Researcher: The surface this antibody Fv covers on aspartate 1-decarboxylase is mostly loops, rich in charged side chains, with a stretch of helix alongside.

Target: MQRFMMKSKIHRAIVTDANLNYQGSITIDKNLMELADILPNEKVQVLNINNGARFDTYAIEGERGSGTICINGAAARLCQVGDIIIIISYAIMDDEEAKNYKPKVIFVDENNKPVNM

Starting design: VH: EVQLLESGGGLVQPGGSLRLSCAASGFTFSSFAMSWVRQAPGKGLEWVSSISRSGRYSYYADSVKGRFTISRDNSKNTLYLQMNSLRAEDTAVYYCAREDPALGSPIEALPVWGQGTTVTVSS VL: QAVLTQPASLSASPGASASLTCTLRSGFDVGDFAIYWYQQKPGSPPQYLLRYYSDSTKQQGSGVPSRFSGSKDASANAGILLISGLQSEDEADYYCMINYYTAQVFGGGTKLTVL

Predicted starting complex, target first:
Amino acid sequence: MQRFMMKSKIHRAIVTDANLNYQGSITIDKNLMELADILPNEKVQVLNINNGARFDTYAIEGERGSGTICINGAAARLCQVGDIIIIISYAIMDDEEAKNYKPKVIFVDENNKPVNM
Amino acid sequence: EVQLLESGGGLVQPGGSLRLSCAASGFTFSSFAMSWVRQAPGKGLEWVSSISRSGRYSYYADSVKGRFTISRDNSKNTLYLQMNSLRAEDTAVYYCAREDPALGSPIEALPVWGQGTTVTVSS
Amino acid sequence: QAVLTQPASLSASPGASASLTCTLRSGFDVGDFAIYWYQQKPGSPPQYLLRYYSDSTKQQGSGVPSRFSGSKDASANAGILLISGLQSEDEADYYCMINYYTAQVFGGGTKLTVL
Repeated sequence: MQRFMMKSKIHRAIVTDANLNYQGSITIDKNLMELADILPNEKVQVLNINNGARFDTYAIEGERGSGTICINGAAARLCQVGDIIIIISYAIMDDEEAKNYKPKVIFVDENNKPVNM
Repeated sequence: EVQLLESGGGLVQPGGSLRLSCAASGFTFSSFAMSWVRQAPGKGLEWVSSISRSGRYSYYADSVKGRFTISRDNSKNTLYLQMNSLRAEDTAVYYCAREDPALGSPIEALPVWGQGTTVTVSS
Repeated sequence: QAVLTQPASLSASPGASASLTCTLRSGFDVGDFAIYWYQQKPGSPPQYLLRYYSDSTKQQGSGVPSRFSGSKDASANAGILLISGLQSEDEADYYCMINYYTAQVFGGGTKLTVL
């Protein structure tokens, strides 16, 4: 039996920009993507704590150390600069793998710097 | 307008302690992360420590971990650096610097620096 | 090996251009980082000049003349500070910096002499 499992999350990051005119994506500081095991073009789920919005998009790399979290495309209507979000990646795992997998949870400070490296 | 003023430097013996202060004025201190950067005589710039705008998160260079503690009092607009177990290699001018605000901006420049306070660790 | 390497010194004539390099160590890709530049004159604190990530993502420091500009040389894995129309007051130490996770990493600095 296969299970759809949370692989990683970036917990309570702050939206730094929102660009309606770009292709739909989320731009994420490359340091955070690496810590969360999120590859370029990988599908991620975004949850907006401030307004309850929930949407899927794909990740693109932002400059390292910038703390960039930018919502691009139509999803920019679902987020404002300053909103707090959770970015979640998932994987399909067999039952045995799922029972032994420990998800990566990345906590960030007020400037989206990783605090549990 | 915007000003940072360091104090508390001086001459101290190896193994001793000092507490540096940085008084901030002309801006909303609690909105900015802060850094300490030092410069040994005739040498380049070296990052020492940073603290988040709330003071909840602190970061240190490997060379000072366990010996230095950064803190801030947002009600007094003051940044601190407690330096313990001082060594000769800690001899430097210590600058406090304001990091640019991260909210709505990806920029983490150090656009505002104090004039520095000198720490000399010598027998 | 240092993360950022800058030449120790550089000389150039008034009115000419100087190109200051900041080379990242193997394992770091200059394309991934914004390169920050600081000027320091003797007896003074550093002054922020500019940052360069890309032509669309860059920032000039407040009051910094437009003759200071940033770029990158991807084949050399280096950030570049270009100073055109050199003036005698440009004689200073110049530092590059990157943000790496929670650390600020400075280069060793270049002493620019204007002859």

How does the binder sit?

Modeller: Every structure and binding outcome here is a computed prediction rather than a measurement. Numbering runs sequentially along each chain; binder residues carry VH or VL, and the rest are the target's. CDR-H2 meets the acidic pair D109 and E110, while VL covers E63, R64 and the helix around N31.

Researcher: Could the first round, VL A34T with VL Y101N, weaken the interaction?

Modeller: Yes, it likely weakens it greatly. VL A34 only grazes E63, but VL Y101 rests against N31, L35 and M117, which a small asparagine probably cannot cover. The variant has no reliable pose to confirm that.

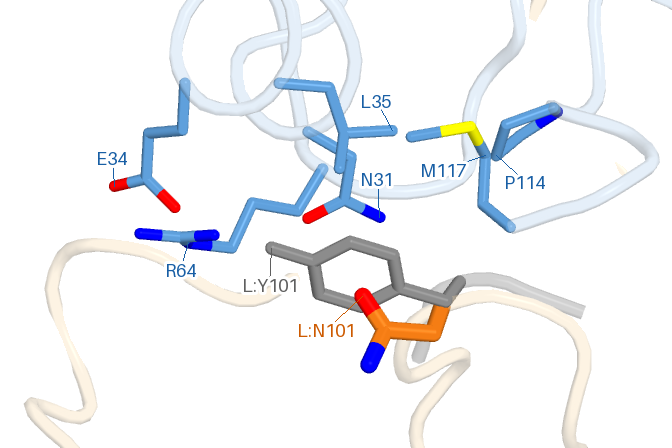
VL Y101N near N31, L35 and M117, with the old side chain gray, the new one orange and target residues blue. Only one of the repeated predictions is pictured each time, with dashes for its possible hydrogen bonds; only those that persist from model to model count as bonds in the text.

Researcher: Would I regret ordering VH S52Y with VL A34K?

Modeller: Probably; predicted binding gets far worse. VH S52 hydrogen-bonds to E110, and VL A34 lies beside E63. Both replacements are larger, but without a dependable pose the cause stays open.

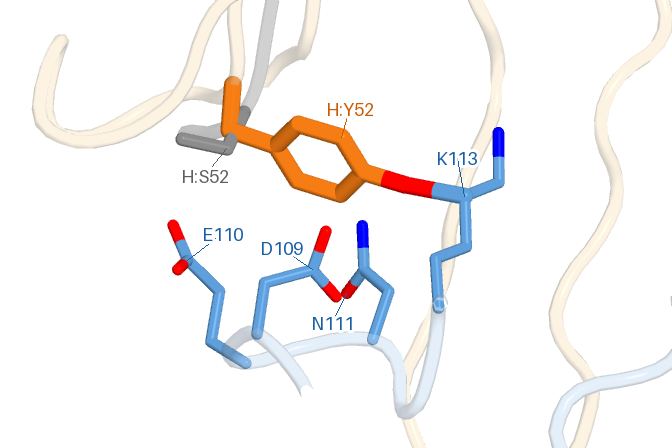
VH S52Y beside D109 and E110.

Researcher: Any binding penalty from VH S52R with VL F33D?

Modeller: None; it's a predicted bonus, and this becomes the working design. VH R52 trades serine's hydrogen bond for a salt bridge to D109 and packing along D109, E110 and N111. The backbones of VH R53 and VH S54 gain hydrogen bonds to E110. VL D33 gives up phenylalanine's contact with R64, and VH E99 loses its bridge to K113. Arginine plausibly suits this acidic loop, though either edit could contribute.

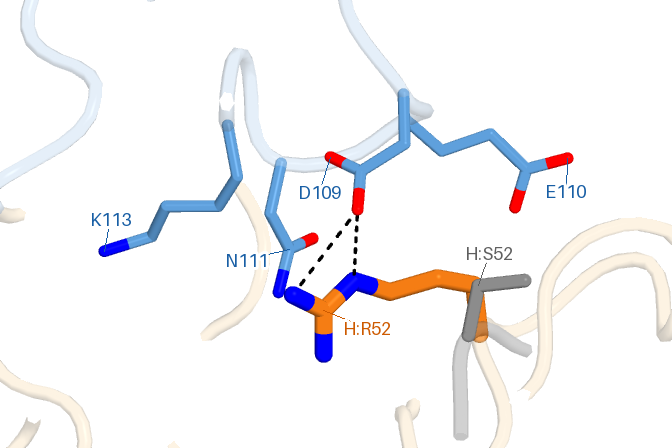
VH S52R beside D109, E110 and N111.

Researcher: Could VH R52S with VL Y101F loosen the hold?

Modeller: Yes, it is expected to. VL F101 still covers N31 and M117, exchanging P114 for L35. Serine regains its bond to E110 but forfeits the D109 bridge and those neighbouring backbone bonds, which may be the greater cost.

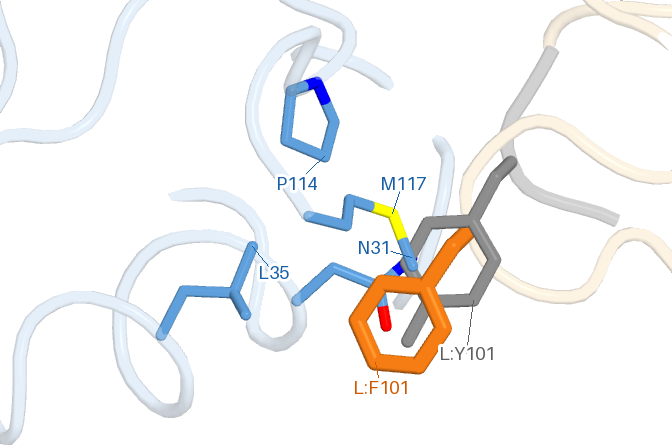
VL Y101F among N31, L35, P114 and M117.

Researcher: Is VH Y57P with VL D32E an order I'd regret?

Modeller: Probably; modelled binding falls sharply. VH Y57 lies across D109, E110 and V115, and VL D32 pairs with K30 and R64. Proline removes the aromatic ring and constrains the backbone, while glutamate moves the charge outward. Either might hurt, but the variant cannot be placed reliably.

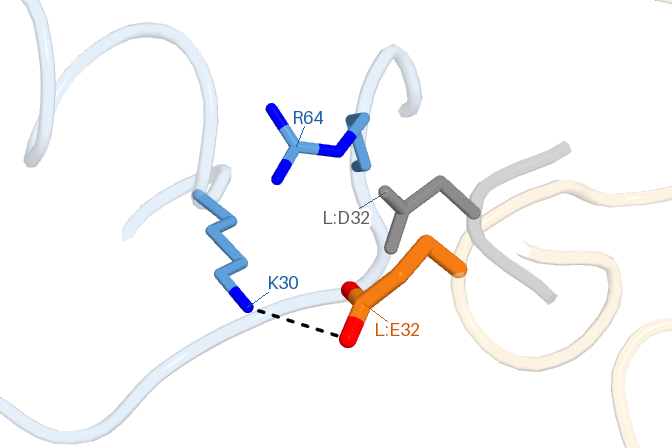
VL D32E beside K30 and R64.

Researcher: Any penalty from VH R52S with VL T57N?

Modeller: Yes, a predicted penalty. VL N57 hydrogen-bonds to E63, which threonine hardly reaches. However, the D109 bridge and the backbone bonds to E110 disappear again, and VL D32 sits near the similarly charged E61. The new bond apparently cannot compensate.

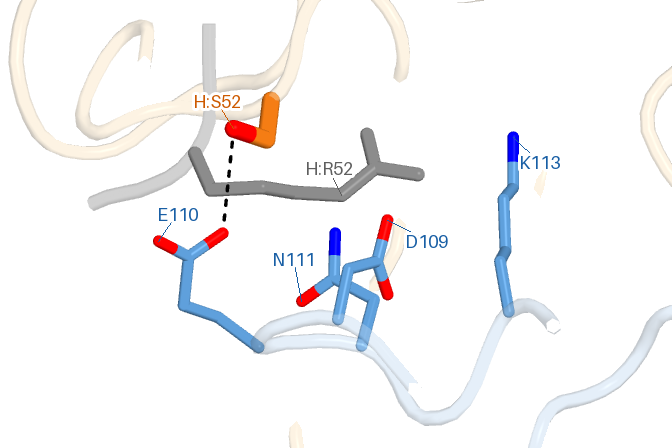
VH R52S near D109 and E110.

Researcher: Could VH R52S with VH S54G weaken binding?

Modeller: Yes, severely in the prediction, and no trustworthy pose emerges. VH S54 holds E110 through both backbone and hydroxyl. Removing that hydroxyl along with the arginine may leave the acidic loop poorly anchored.

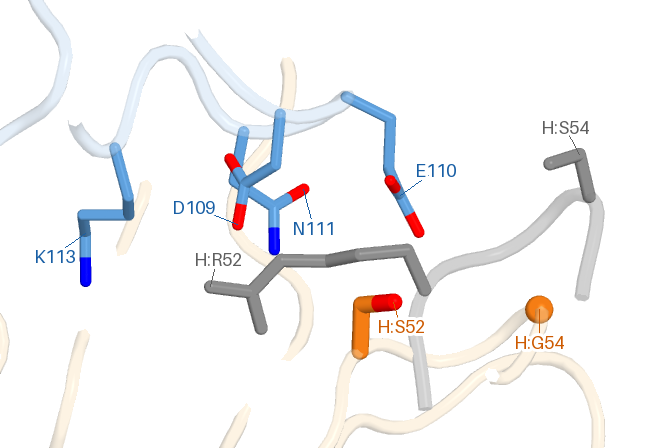
VH R52S and VH S54G facing D109, E110 and N111.

Researcher: Would I regret VL R51Y with VL Y101V?

Modeller: Probably; computed binding is much poorer. Tyrosine lacks the charge that framework residue VL R51 offers E63, and valine has less reach than VL Y101 toward N31, P114 and M117. Both explanations are inferences, since the new pose is uncertain.

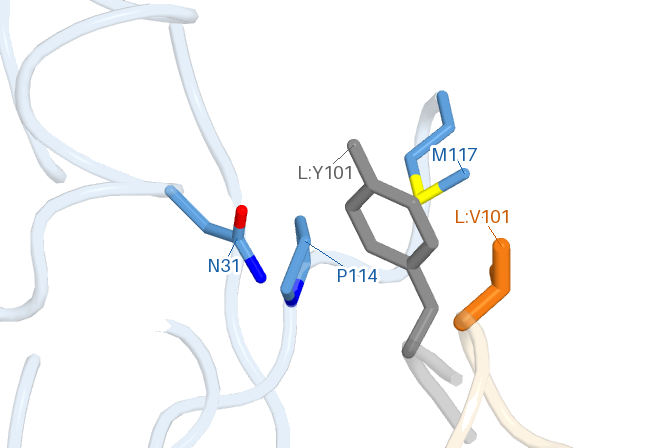
VL Y101V laid onto the earlier design's pose, near N31, P114 and M117.

Researcher: Any cost to VH Y59W with VH P101S?

Modeller: None; binding is predicted to improve, and both enter the working design. VH W59 packs against D109 in place of tyrosine's hydrogen bond. VH S101 brushes N111, where proline has no lasting contact, and VH L103 gains T16, N111 and N112. Removing proline may let CDR-H3 settle closer, but this round doesn't separate the edits.

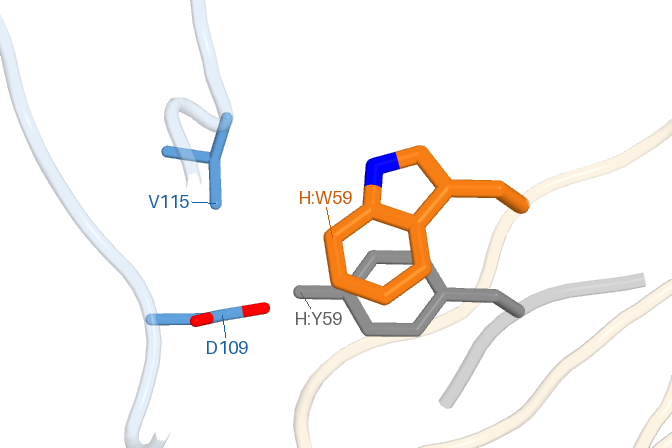
VH Y59W beside D109 and V115.

Researcher: Could VH Y57F with VH S105D weaken the interaction?

Modeller: Yes, it likely does. VH F57 keeps tyrosine's packing partners, while VH D105 loses serine's light touch on S66. VH L103 also lets go of N111 and N112, which suggests a less snug CDR-H3.

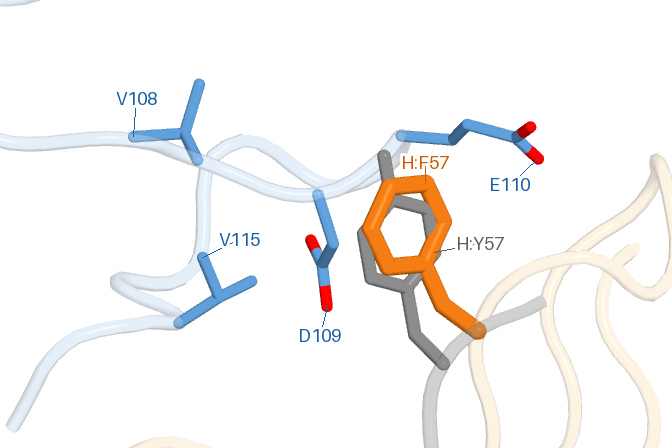
VH Y57F against D109, E110 and V115.

Researcher: Would I regret ordering VH W59Y with VL T102N?

Modeller: No, predicted binding improves, and the working design takes both. VH Y59 restores the hydrogen bond to D109. VL N102 bonds to the backbone of P114, a residue threonine only skims. Both polar groups seem well placed, though their shares are unknown.

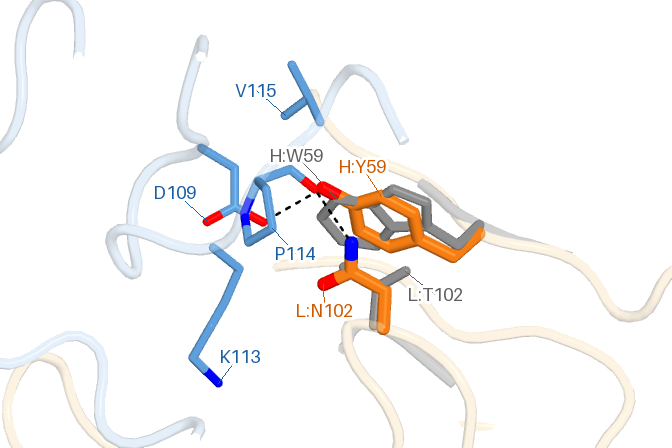
VH W59Y and VL T102N with D109, K113, P114 and V115.

Researcher: Any penalty from VH R56E with VH S105P?

Modeller: Yes, a large predicted one. VH R56 has no stable contact, but glutamate there puts negative charge near E110 and probably repels it. VH P105 leans on T16 instead of grazing S66, while VH L103 loses I14, T16 and N111.

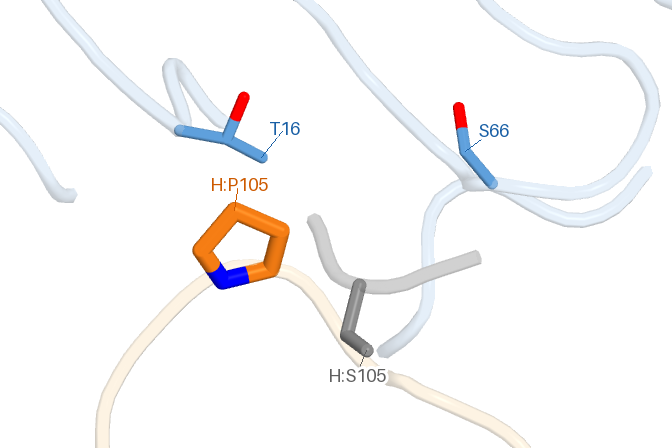
VH S105P near T16 and S66.

Researcher: Could VH S105T with VL D33F weaken binding?

Modeller: Yes, a steep drop is expected. VH T105 loses the faint S66 contact, and VL F33, like aspartate, scarcely meets R64. The pose shifts, with VH R52 losing its packing against E110 and VH L103 leaving N112, so the damage may be indirect.

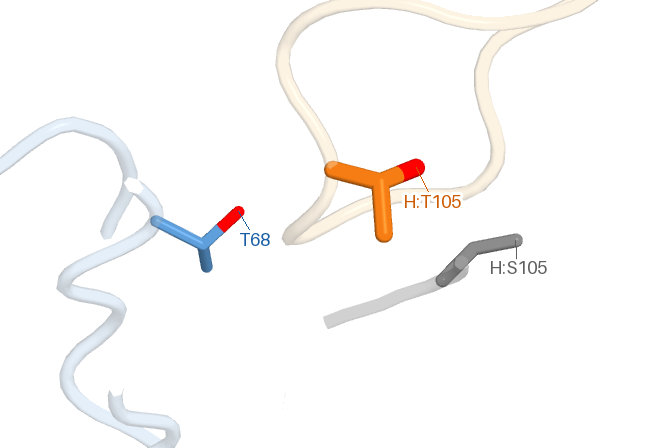
VH S105T near T68, with the old binder laid onto the new pose.

Researcher: Is VH R52S with VL D33F something I'd regret?

Modeller: Probably; modelled binding gets worse. VL F33 rests on R64 and VH E99 regains K113, but the D109 bridge goes, as do the backbone bonds to E110 and the bond from VH R53 to N111. Those losses appear to outweigh the gains.

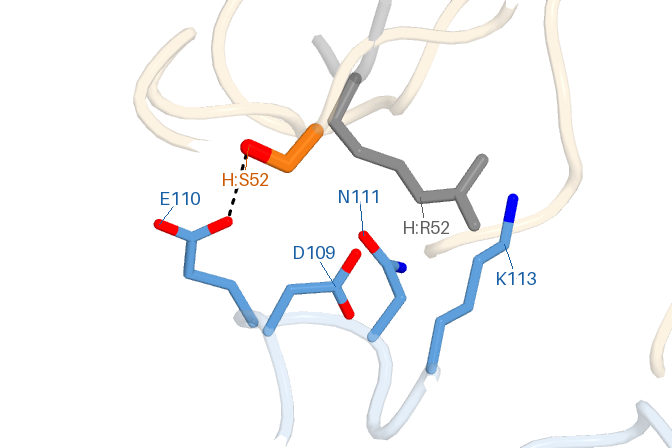
VH R52S among D109, E110, N111 and K113.

Researcher: Any penalty from VH R52S with VH P111D?

Modeller: Yes, a heavy one in the prediction. Serine again gives up the D109 bridge and nearby backbone bonds. Neither VH P111 nor VH D111 holds the target, so contacts don't explain the size of the drop; altered CDR-H3 shape might.

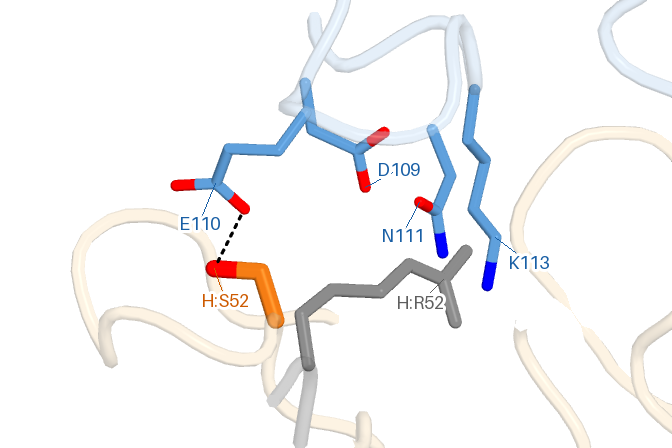
VH R52S by the loop carrying D109 and E110.

Researcher: Could VL D33F with VL A34S weaken the interaction?

Modeller: Yes, it is predicted to weaken it greatly. VL F33 sits more fully against R64, and VL S34 adds hydrogen bonds to E63 that alanine lacks, while VH R52 loses packing against E110. These contacts don't readily account for so large a fall.

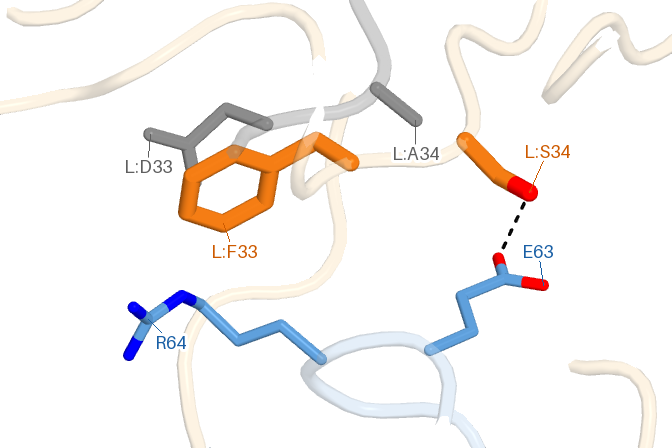
VL A34S and VL D33F beside E63 and R64.

Researcher: Which design comes out best overall?

Modeller: The working design from round eleven, carrying VH S52R, VH P101S, VL F33D and VL T102N. It is predicted to bind far better than the start, with a confidently modelled interface.

Its sequence: VH: EVQLLESGGGLVQPGGSLRLSCAASGFTFSSFAMSWVRQAPGKGLEWVSSIRRSGRYSYYADSVKGRFTISRDNSKNTLYLQMNSLRAEDTAVYYCAREDSALGSPIEALPVWGQGTTVTVSS VL: QAVLTQPASLSASPGASASLTCTLRSGFDVGDDAIYWYQQKPGSPPQYLLRYYSDSTKQQGSGVPSRFSGSKDASANAGILLISGLQSEDEADYYCMINYYNAQVFGGGTKLTVL

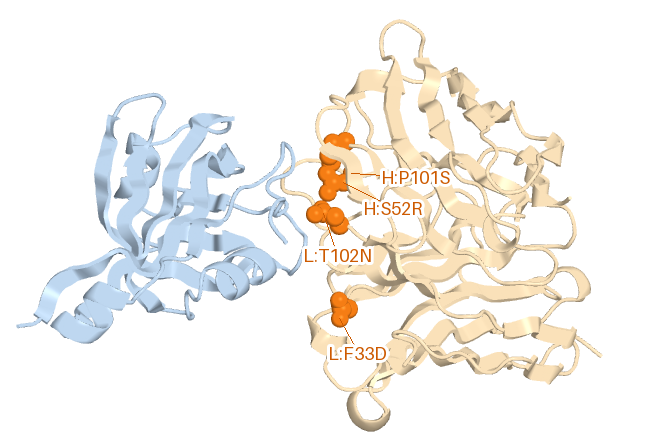
The whole final complex, target pale blue and binder pale orange, with side chains that differ from the start as orange spheres.

Researcher: So what does this target want from a binder?

Modeller: At D109 and E110, the predictions favor positive charge and hydrogen-bond donors: VH R52, VH R53, VH S54 and VH Y59, with the ring of VH Y57 alongside. In CDR-H3, the favored design lays hydrophobic VH L103 against I14, T16, N111 and N112, and pairs VH E108 with K113. It also matches VL D32 to K30 and R64, and VL R51 to E63. Aromatic VL Y101 covers the patch around L35 and M117, and the amide of VL N102 reaches the P114 backbone.

The predictions disfavor variants that restore VH S52 or VL F33, put an acid near E110, shrink VL Y101 or replace VH S105. Those edits all come paired with others, so each caution is an inference.